Designing a minibinder against ribonuclease VapC from Thauera

Target: MVALDTNVLVRWLVVDDAGQAETVAALFDQYSREKARLFVSVTVVLEFEWVLRACYGFDKASVLAALDALLGVEEIELQHESAVEVALWHYRPGGAPDFADCMHLALVSESARGPLLSFDRRAAKLDGVRRLS

Starting binder: MTIKEPAEKVLDAALEIAEENPDVTPAEVLIALQHFLYEYLPESSDDPYSSARLFSRIFKLLSKLLKERGISMFEFFLAARKYEERRER

Predicted complex (target, then binder):
């Protein structure tokens, strides 16, 4: 088992280097054939979303497509995968909080350590978030 | 108990439609199914975590079936972005 850094995921989906994109595709295919796992930590998931949005100008629909694609890769083992799935569910509708806030709530809920306190009005619309004034 | 067989039949039928209509790709069919499921499941569920798990389970099944038909998640991603661009116009 190996772990993937954020830039591997970026090269996988952002074809600004076709050779590296092909290298990543071949890596995924190799691990799929060998029934081996590629680990992605939850902090890499968060950084991946931020990089796509802030550095590559992805709109929300493109970010959702990228995160859905990541969840669909059978050989990838996501840290806290159930929390990532819940975070995406909360993030998907229009007007949702930022993905990071959805992820914070999902992890808090998974650990039974809520409520999440936040100043963010949009985050407070989610069950399990208590707004601070 | 098993959502797998109904989901496979829906995907197979959707892929047949895509084969008969060159303007529709398998990824666009999956995206449309995701939108339908997302809108339907929240209206049918008392527990949002239960809905999220079911949605994710169905998506993972569909993504596996796409891979079995030679469609990678990279190809899904490219198609999903293109589909959203067309829809937003």
């Amino acid at each position: 088992m190996v772990a993937l850094d954020t830039n591997v995921l970026v090269r996988w989906l952002v074809v600004d280097d076709a050779g590296q994109a092909e290298t990543v595709a071949a890596l995924f295919d190799q691990y799929s054939r060998e029934k081996a796992r590629l680990f992605v930590s939850v902090t890499v998931v968060l950084e991946f979303e931020w990089v796509l949005r802030a550095c590559y100008g992805f709109d929300k629909a493109s970010v959702l497509a990228a995160l859905d694609a990541l969840l669909g890769v059978e050989e990838i083992e996501l840290q806290h995968e159930s929390a990532v799935e819940v975070a995406l569910w909360h993030y998907r509708p229009g007007g949702a909080p930022d993905f990071a806030d959805c992820m914070h709530l999902a992890l808090v809920s998974e650990s039974a350590r809520g409520p999440l306190l936040s100043f963010d009005r949009r985050a407070a619309k989610l069950d399990g978030v208590r707004r601070l004034s | 108990m098993t959502i797998k067989e109904p989901a496979e039949k829906v995907l197979d039928a959707a892929l047949e439609i895509a084969e008969e209509n060159p303007d529709v790709t398998p990824a666009e069919v999956l995206i449309a199914l995701q939108h339908f499921l997302y809108e339907y499941l929240p209206e049918s569920s008392d527990d949002p975590y239960s809905s999220a798990r079911l949605f994710s389970r169905i998506f993972k099944l569909l993504s596996k079936l796409l891979k079995e038909r030679g469609i990678s998640m990279f190809e899904f991603f490219l198609a999903a972005r293109k589909y959203e661009e067309r829809r937003e116009r």

Every structure here is computed, and every verdict on binding is a prediction drawn from a modeled interface rather than a measurement.

Q: If the starting binder carries Tyr38Phe and Lys60Ser, is it predicted to hold the target more firmly?

A: No, far less firmly. Tyr38, in binder helix 2, packs against the target's Trp89, Arg92 and Pro93 and hydrogen-bonds to the Trp89 backbone. Lys60, in helix 3, forms salt bridges with the target's Glu81 and Glu85. The substitutions remove a hydroxyl and a positive charge, and no reliable bound arrangement emerges. The starting binder remains the incumbent, the best design so far.

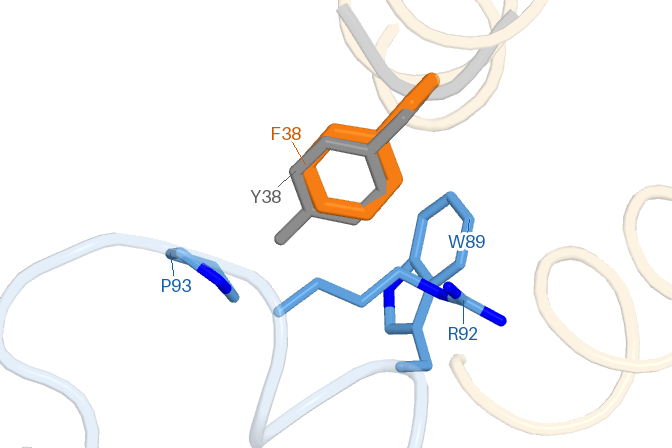
Tyr38Phe beside target Trp89, Arg92 and Pro93, with the old side chain gray, the new one orange and the target's residues blue. Only one of the repeated predictions is pictured each time, with dashes for its possible hydrogen bonds; the description keeps to bonds found in a majority of the models.

Q: What do Tyr38Val and Pro42Val do to predicted affinity?

A: They reduce it sharply, leaving the binder's placement uncertain. Valine is probably too short to replace the Tyr38 ring against the target's Trp89, Arg92 and Pro93. Pro42, also in helix 2, only grazes that tryptophan, though its substitution may contribute.

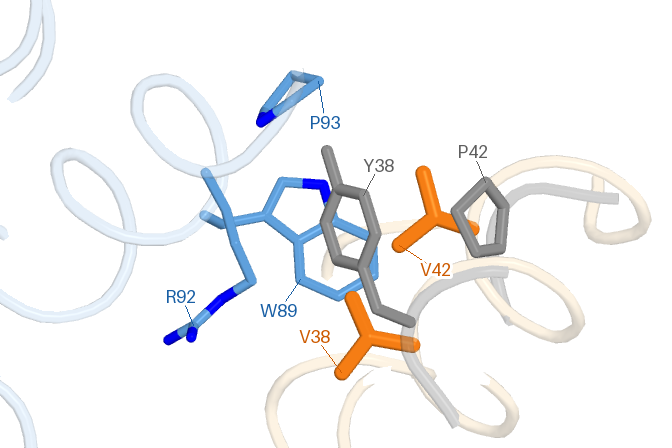
Tyr38Val and Pro42Val laid onto the earlier design's pose, with target Trp89, Arg92 and Pro93.

Q: Is predicted binding stronger or weaker with Leu41Val and Lys60Met?

A: Much weaker, with no dependable docked structure. Leu41, in helix 2, makes only glancing contact with the target's Trp89. Methionine at binder position 60 keeps a long side chain but has no charge to offer the target's Glu81 and Glu85, which seems the likelier cost.

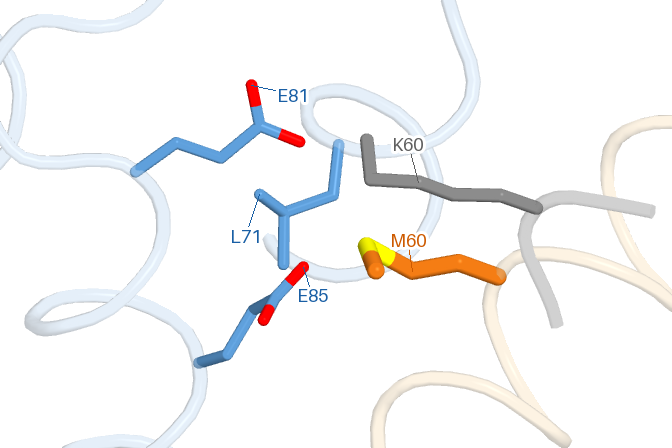
Lys60Met with target Leu71, Glu81 and Glu85.

Q: Assume Met73Pro and Glu88Arg are introduced in helix 4. Is binding predicted to drop?

A: Yes, it is predicted to drop. Arg88 turns a like-charge encounter with the target's Asp59 into a salt bridge, which ought to help. However, Met73 packs against the target's Ala69, Gly72 and Val73, and the shorter proline loses Ala69, as does the binder's Phe76. The lost packing may outweigh the new charge pair.

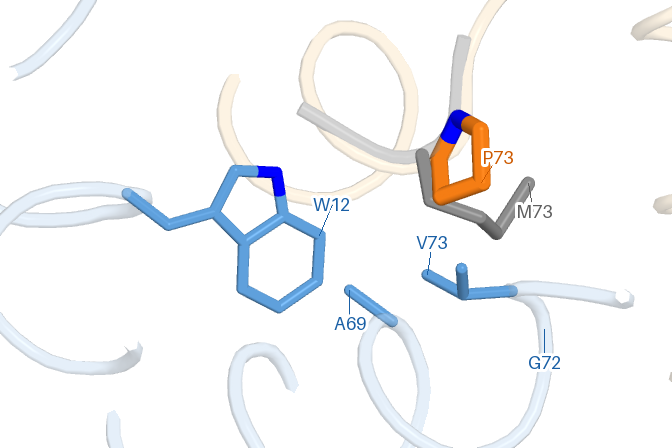
Met73Pro with target Trp12, Ala69, Gly72 and Val73.

Q: Would Tyr38Phe with Arg81Ala give a firmer modeled hold?

A: No, a far looser one. Phe38 still meets the target's Trp89 and Arg92 but loses Pro93 and the backbone hydrogen bond. In helix 4, Arg81 lies against the target's Phe58 and Ser62 and hydrogen-bonds to the serine, whereas alanine touches only Ala61. The binder shifts, and its Gln34 loses a hydrogen bond to the target's Asp68. Either substitution could be responsible.

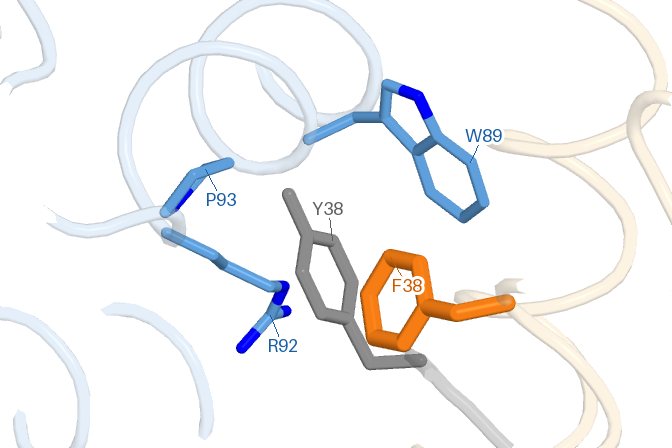
Tyr38Phe with target Trp89, Arg92 and Pro93.

Q: How does predicted affinity respond to Tyr38Lys and Phe76Met?

A: It falls steeply. Lys38 still packs against the target's Trp89 and Arg92, but gives up Pro93 and the hydrogen bond and brings a positive charge near an arginine. In helix 4, Phe76 covers the target's Asp68 and Ala69, while flexible methionine finds no lasting contact. Rigid rings seem to suit both sites better.

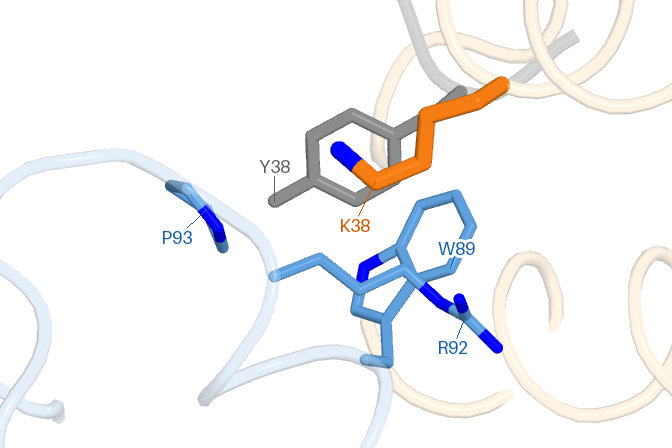
Tyr38Lys with target Trp89, Arg92 and Pro93.

Q: Which word fits predicted binding with Ala52Val and Lys64Leu, stronger or weaker?

A: Weaker, by a wide margin, and the binder cannot be placed with confidence. Both positions are in helix 3. Ala52 sits against the target's Val86 and Trp89, where branched valine may not fit. Lys64 only brushes the target's Glu74, but leucine removes a positive charge near that acid.

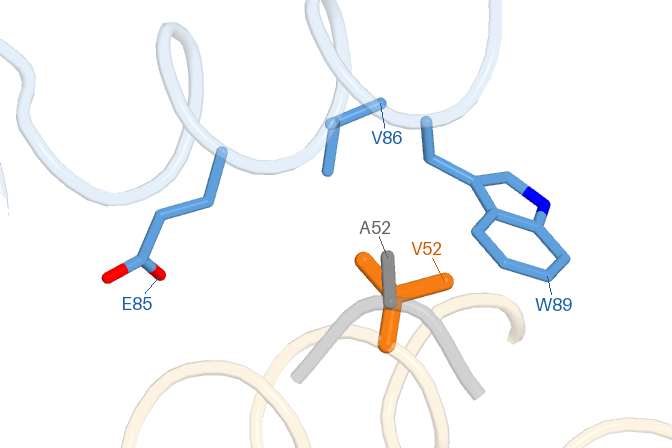
Ala52Val with target Glu85, Val86 and Trp89.

Q: Suppose Ser63Gly and Glu88Gln are introduced. Is binding predicted to fall?

A: Yes, a long way, with no trustworthy bound structure. The old contacts do not explain this: the binder's Ser63 hardly touches the target's Gly72, and neutral Gln88 should ease repulsion from the target's Asp59. Glycine may destabilize helix 3, where position 63 sits.

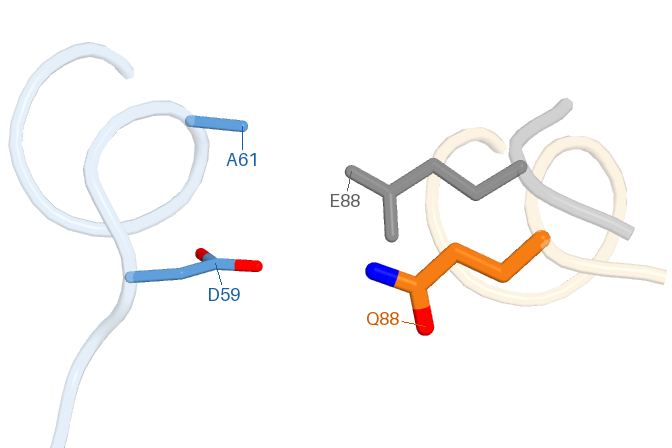
Glu88Gln laid onto the earlier design's pose, with target Asp59 and Ala61.

Q: With Ala52Lys and Phe77Trp, would the binder be expected to grip more firmly?

A: No, far less firmly, and no convincing complex forms in the model. Lysine puts a long, charged chain where alanine meets the target's Val86 and Trp89. Phe77, in helix 4, nestles among the target's Leu13, Phe58, Ala65 and Ala66, a hydrophobic site that tryptophan may overfill. Crowding at either place is plausible.

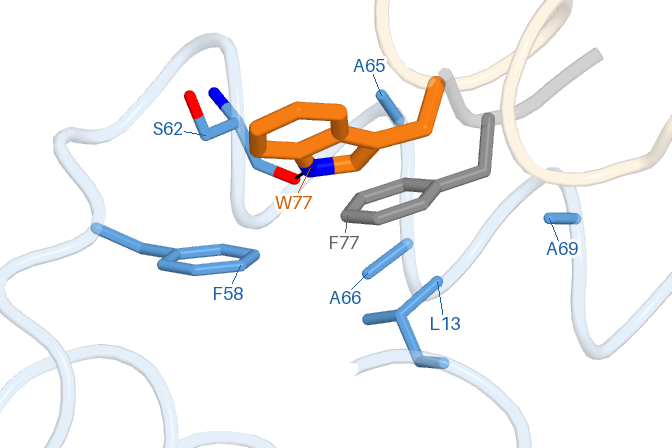
Phe77Trp with target Leu13, Phe58, Ser62, Ala65, Ala66 and Ala69.

Q: What effect do Arg53His and Phe74Arg have on predicted affinity?

A: They raise it. Arg53, in helix 3, has no stable target contact, whereas histidine packs against the target's Ser82 and hydrogen-bonds to Glu85. In helix 4, Phe74 touches the target's Trp12, Leu13 and Val15. Arginine gives up Val15, but keeps the other two and adds a hydrogen bond to the Trp12 backbone. Either new bond could account for the gain. This design becomes the incumbent, and both substitutions carry forward.

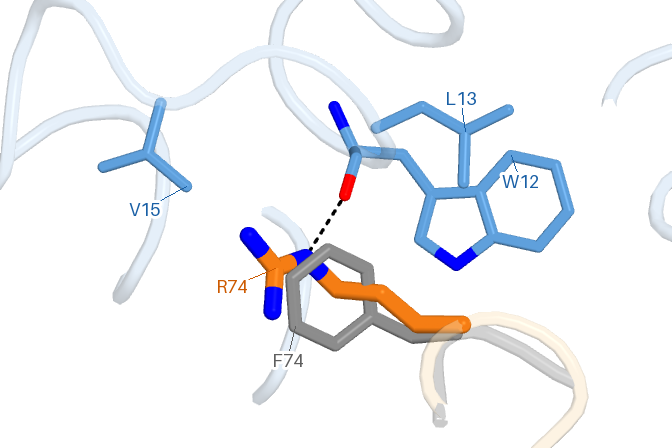
Phe74Arg with target Trp12, Leu13 and Val15.

Q: Do Ser51Gly and Phe59Met make predicted binding stronger or weaker than the incumbent's?

A: Far weaker. In helix 3, Ser51 packs against the target's Trp89 and Phe59 against its Asp68. Glycine scarcely reaches the tryptophan, and methionine holds no consistent contact. The binder's Phe76 also leaves Asp68, and its Lys64 loses a salt bridge to the target's Glu74, so the loosening appears to spread.

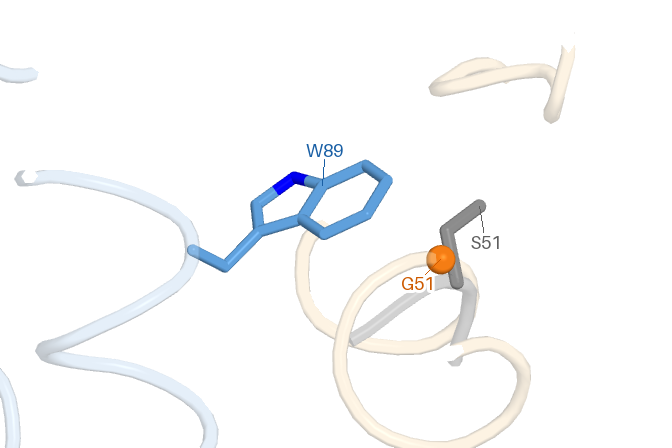
Ser51Gly with target Trp89.

Q: Assume Ser51Gly comes with Phe77Val. Is binding predicted to drop?

A: Yes, steeply. Gly51 again all but leaves the target's Trp89. Val77 keeps the target's Leu13, Ala65 and Ala66 but misses Phe58, suggesting an underfilled site. The binder's Ser56 gains a hydrogen bond to the target's Glu85, but its Tyr49 and Met73 both lose packing.

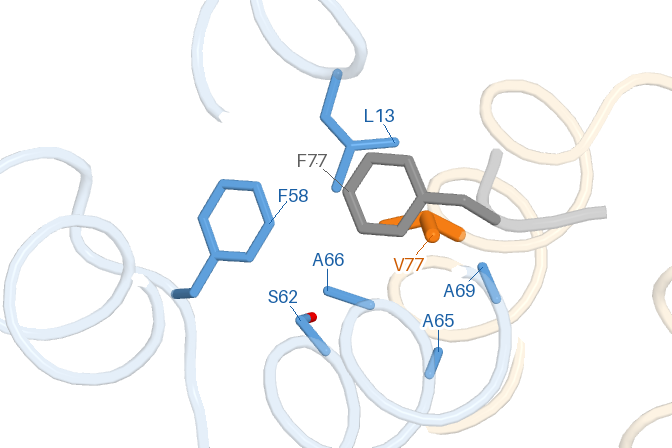
Phe77Val with target Leu13, Phe58, Ser62, Ala65, Ala66 and Ala69.

Q: Would Thr25Ser and Pro42Ala make the modeled hold firmer?

A: Yes, firmer. The contacts do not show why. Binder position 25 lies in a loop with no lasting target contact before or after, and position 42 packs against the target's Trp89 as either proline or alanine. Alanine generally suits a helix better, so helix 2 may benefit. Both substitutions carry forward in the new incumbent.

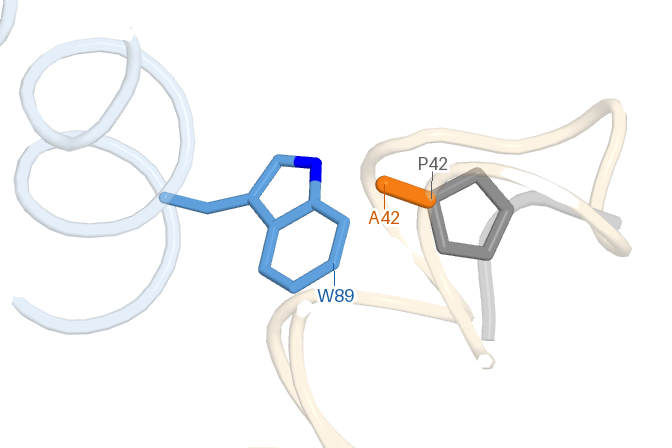
Pro42Ala with target Trp89.

Q: What do Ser51Gly and Met73Pro together do to predicted affinity?

A: They reduce it. Gly51 once more has little contact with the target's Trp89. Pro73 retains the target's Ala69, Gly72 and Val73, but the binder's Phe76 loses the target's Asp68, and its Lys60 loses Leu71. A new hydrogen bond from binder Arg74 to the backbone of target Leu13 apparently cannot compensate.

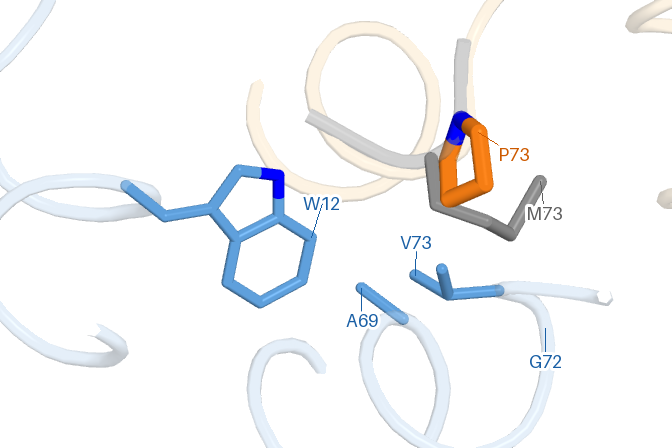
Met73Pro with target Trp12, Ala69, Gly72 and Val73.

Q: Is the design with Phe59Met and Met73Pro predicted to bind more strongly or more weakly?

A: More weakly. Met59 loses the target's Asp68, as does the binder's Phe76, while Pro73 keeps methionine's partners. Phe76 loses a contact in every design with Pro73, hinting that proline subtly alters how helix 4 sits, though it is never tested alone.

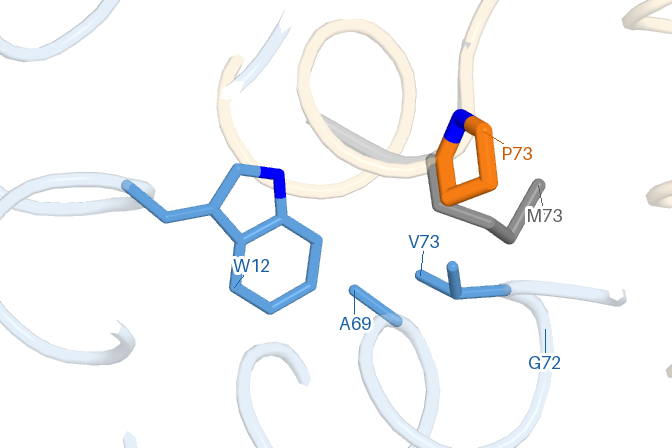
Met73Pro with target Trp12, Ala69, Gly72 and Val73.

Q: Suppose Ala52Asp and Met73Ile are introduced. Is binding predicted to decline?

A: Yes, greatly, and the bound arrangement becomes uncertain. Aspartate places a charge against the target's hydrophobic Val86 and Trp89. Like valine and lysine, it is larger than alanine, so lack of room could explain all three results. Branched Ile73 may also fit poorly against the target's Ala69, Gly72 and Val73.

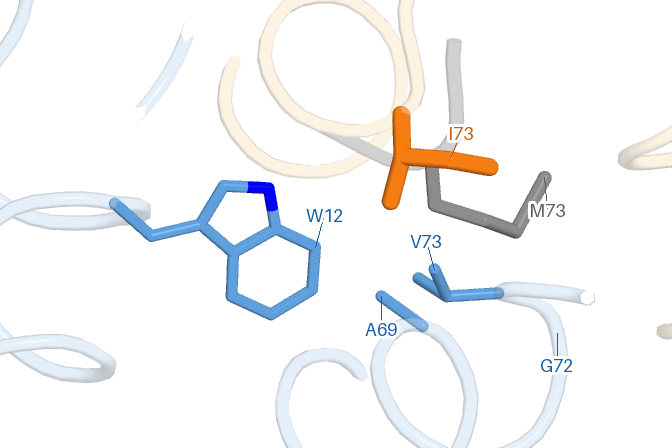
Met73Ile with target Trp12, Ala69, Gly72 and Val73.

Q: Given Tyr49Val and Phe55Tyr, is the binder predicted to hold on more firmly?

A: No, about as firmly as before. In helix 3, Val49 keeps the target's Val86 but loses tyrosine's packing and hydrogen bond with Ser109. Tyr55 preserves the ring's contacts with the target's Trp89 and Arg92. The binder's Lys67 also loses its salt bridge to the target's Glu74. These losses seem dispensable, unless Tyr55 offsets them. The incumbent stays.

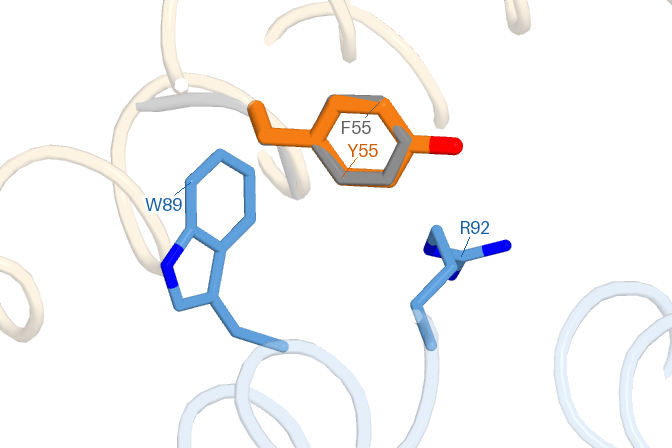
Phe55Tyr with target Trp89 and Arg92.

The best design overall carries Thr25Ser, Pro42Ala, Arg53His and Phe74Arg. It has a confidently modeled interface and is predicted to bind far better than the starting binder.

Final binder: MTIKEPAEKVLDAALEIAEENPDVSPAEVLIALQHFLYEYLAESSDDPYSSAHLFSRIFKLLSKLLKERGISMREFFLAARKYEERRER

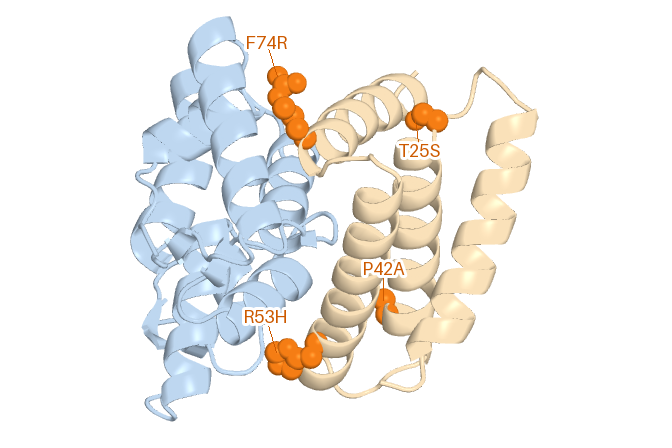
The whole final complex, with the target pale blue, the binder pale orange and the side chains that differ from the start as orange spheres.

Because substitutions come in pairs, the preferences of individual positions are inferences. Around the target's Trp89, the predictions favor close packing by the binder's Tyr38, Leu41, Ala42, Ser51 and Ala52, with an aromatic ring at 55. Tyr38 lacks its hydrogen bond to the target in the final model, so its fit may matter more than that bond. In the target's other hydrophobic region, they favor binder Phe77 among Leu13, Phe58, Ala65 and Ala66, binder Phe59 and Phe76 over Asp68, and binder Met73 against Ala69, Gly72 and Val73.

The favored polar pattern sets binder lysines at 60, 64 and 67 against the target's Glu74, Glu75, Glu81 and Glu85. It adds hydrogen bonds from binder Gln34 to target Asp68, His53 to Glu85, Arg74 to the Trp12 backbone and Arg81 to Ser62. Binder position 49 appears more forgiving, and neither design that removes the negative charge at 88 improves predicted binding.

The predictions argue against replacing the binder's Tyr38, enlarging Ala52, neutralizing Lys60, resizing Phe77, trading Phe59 or Phe76 for methionine, and placing glycine at 51 or 63 or proline at 73.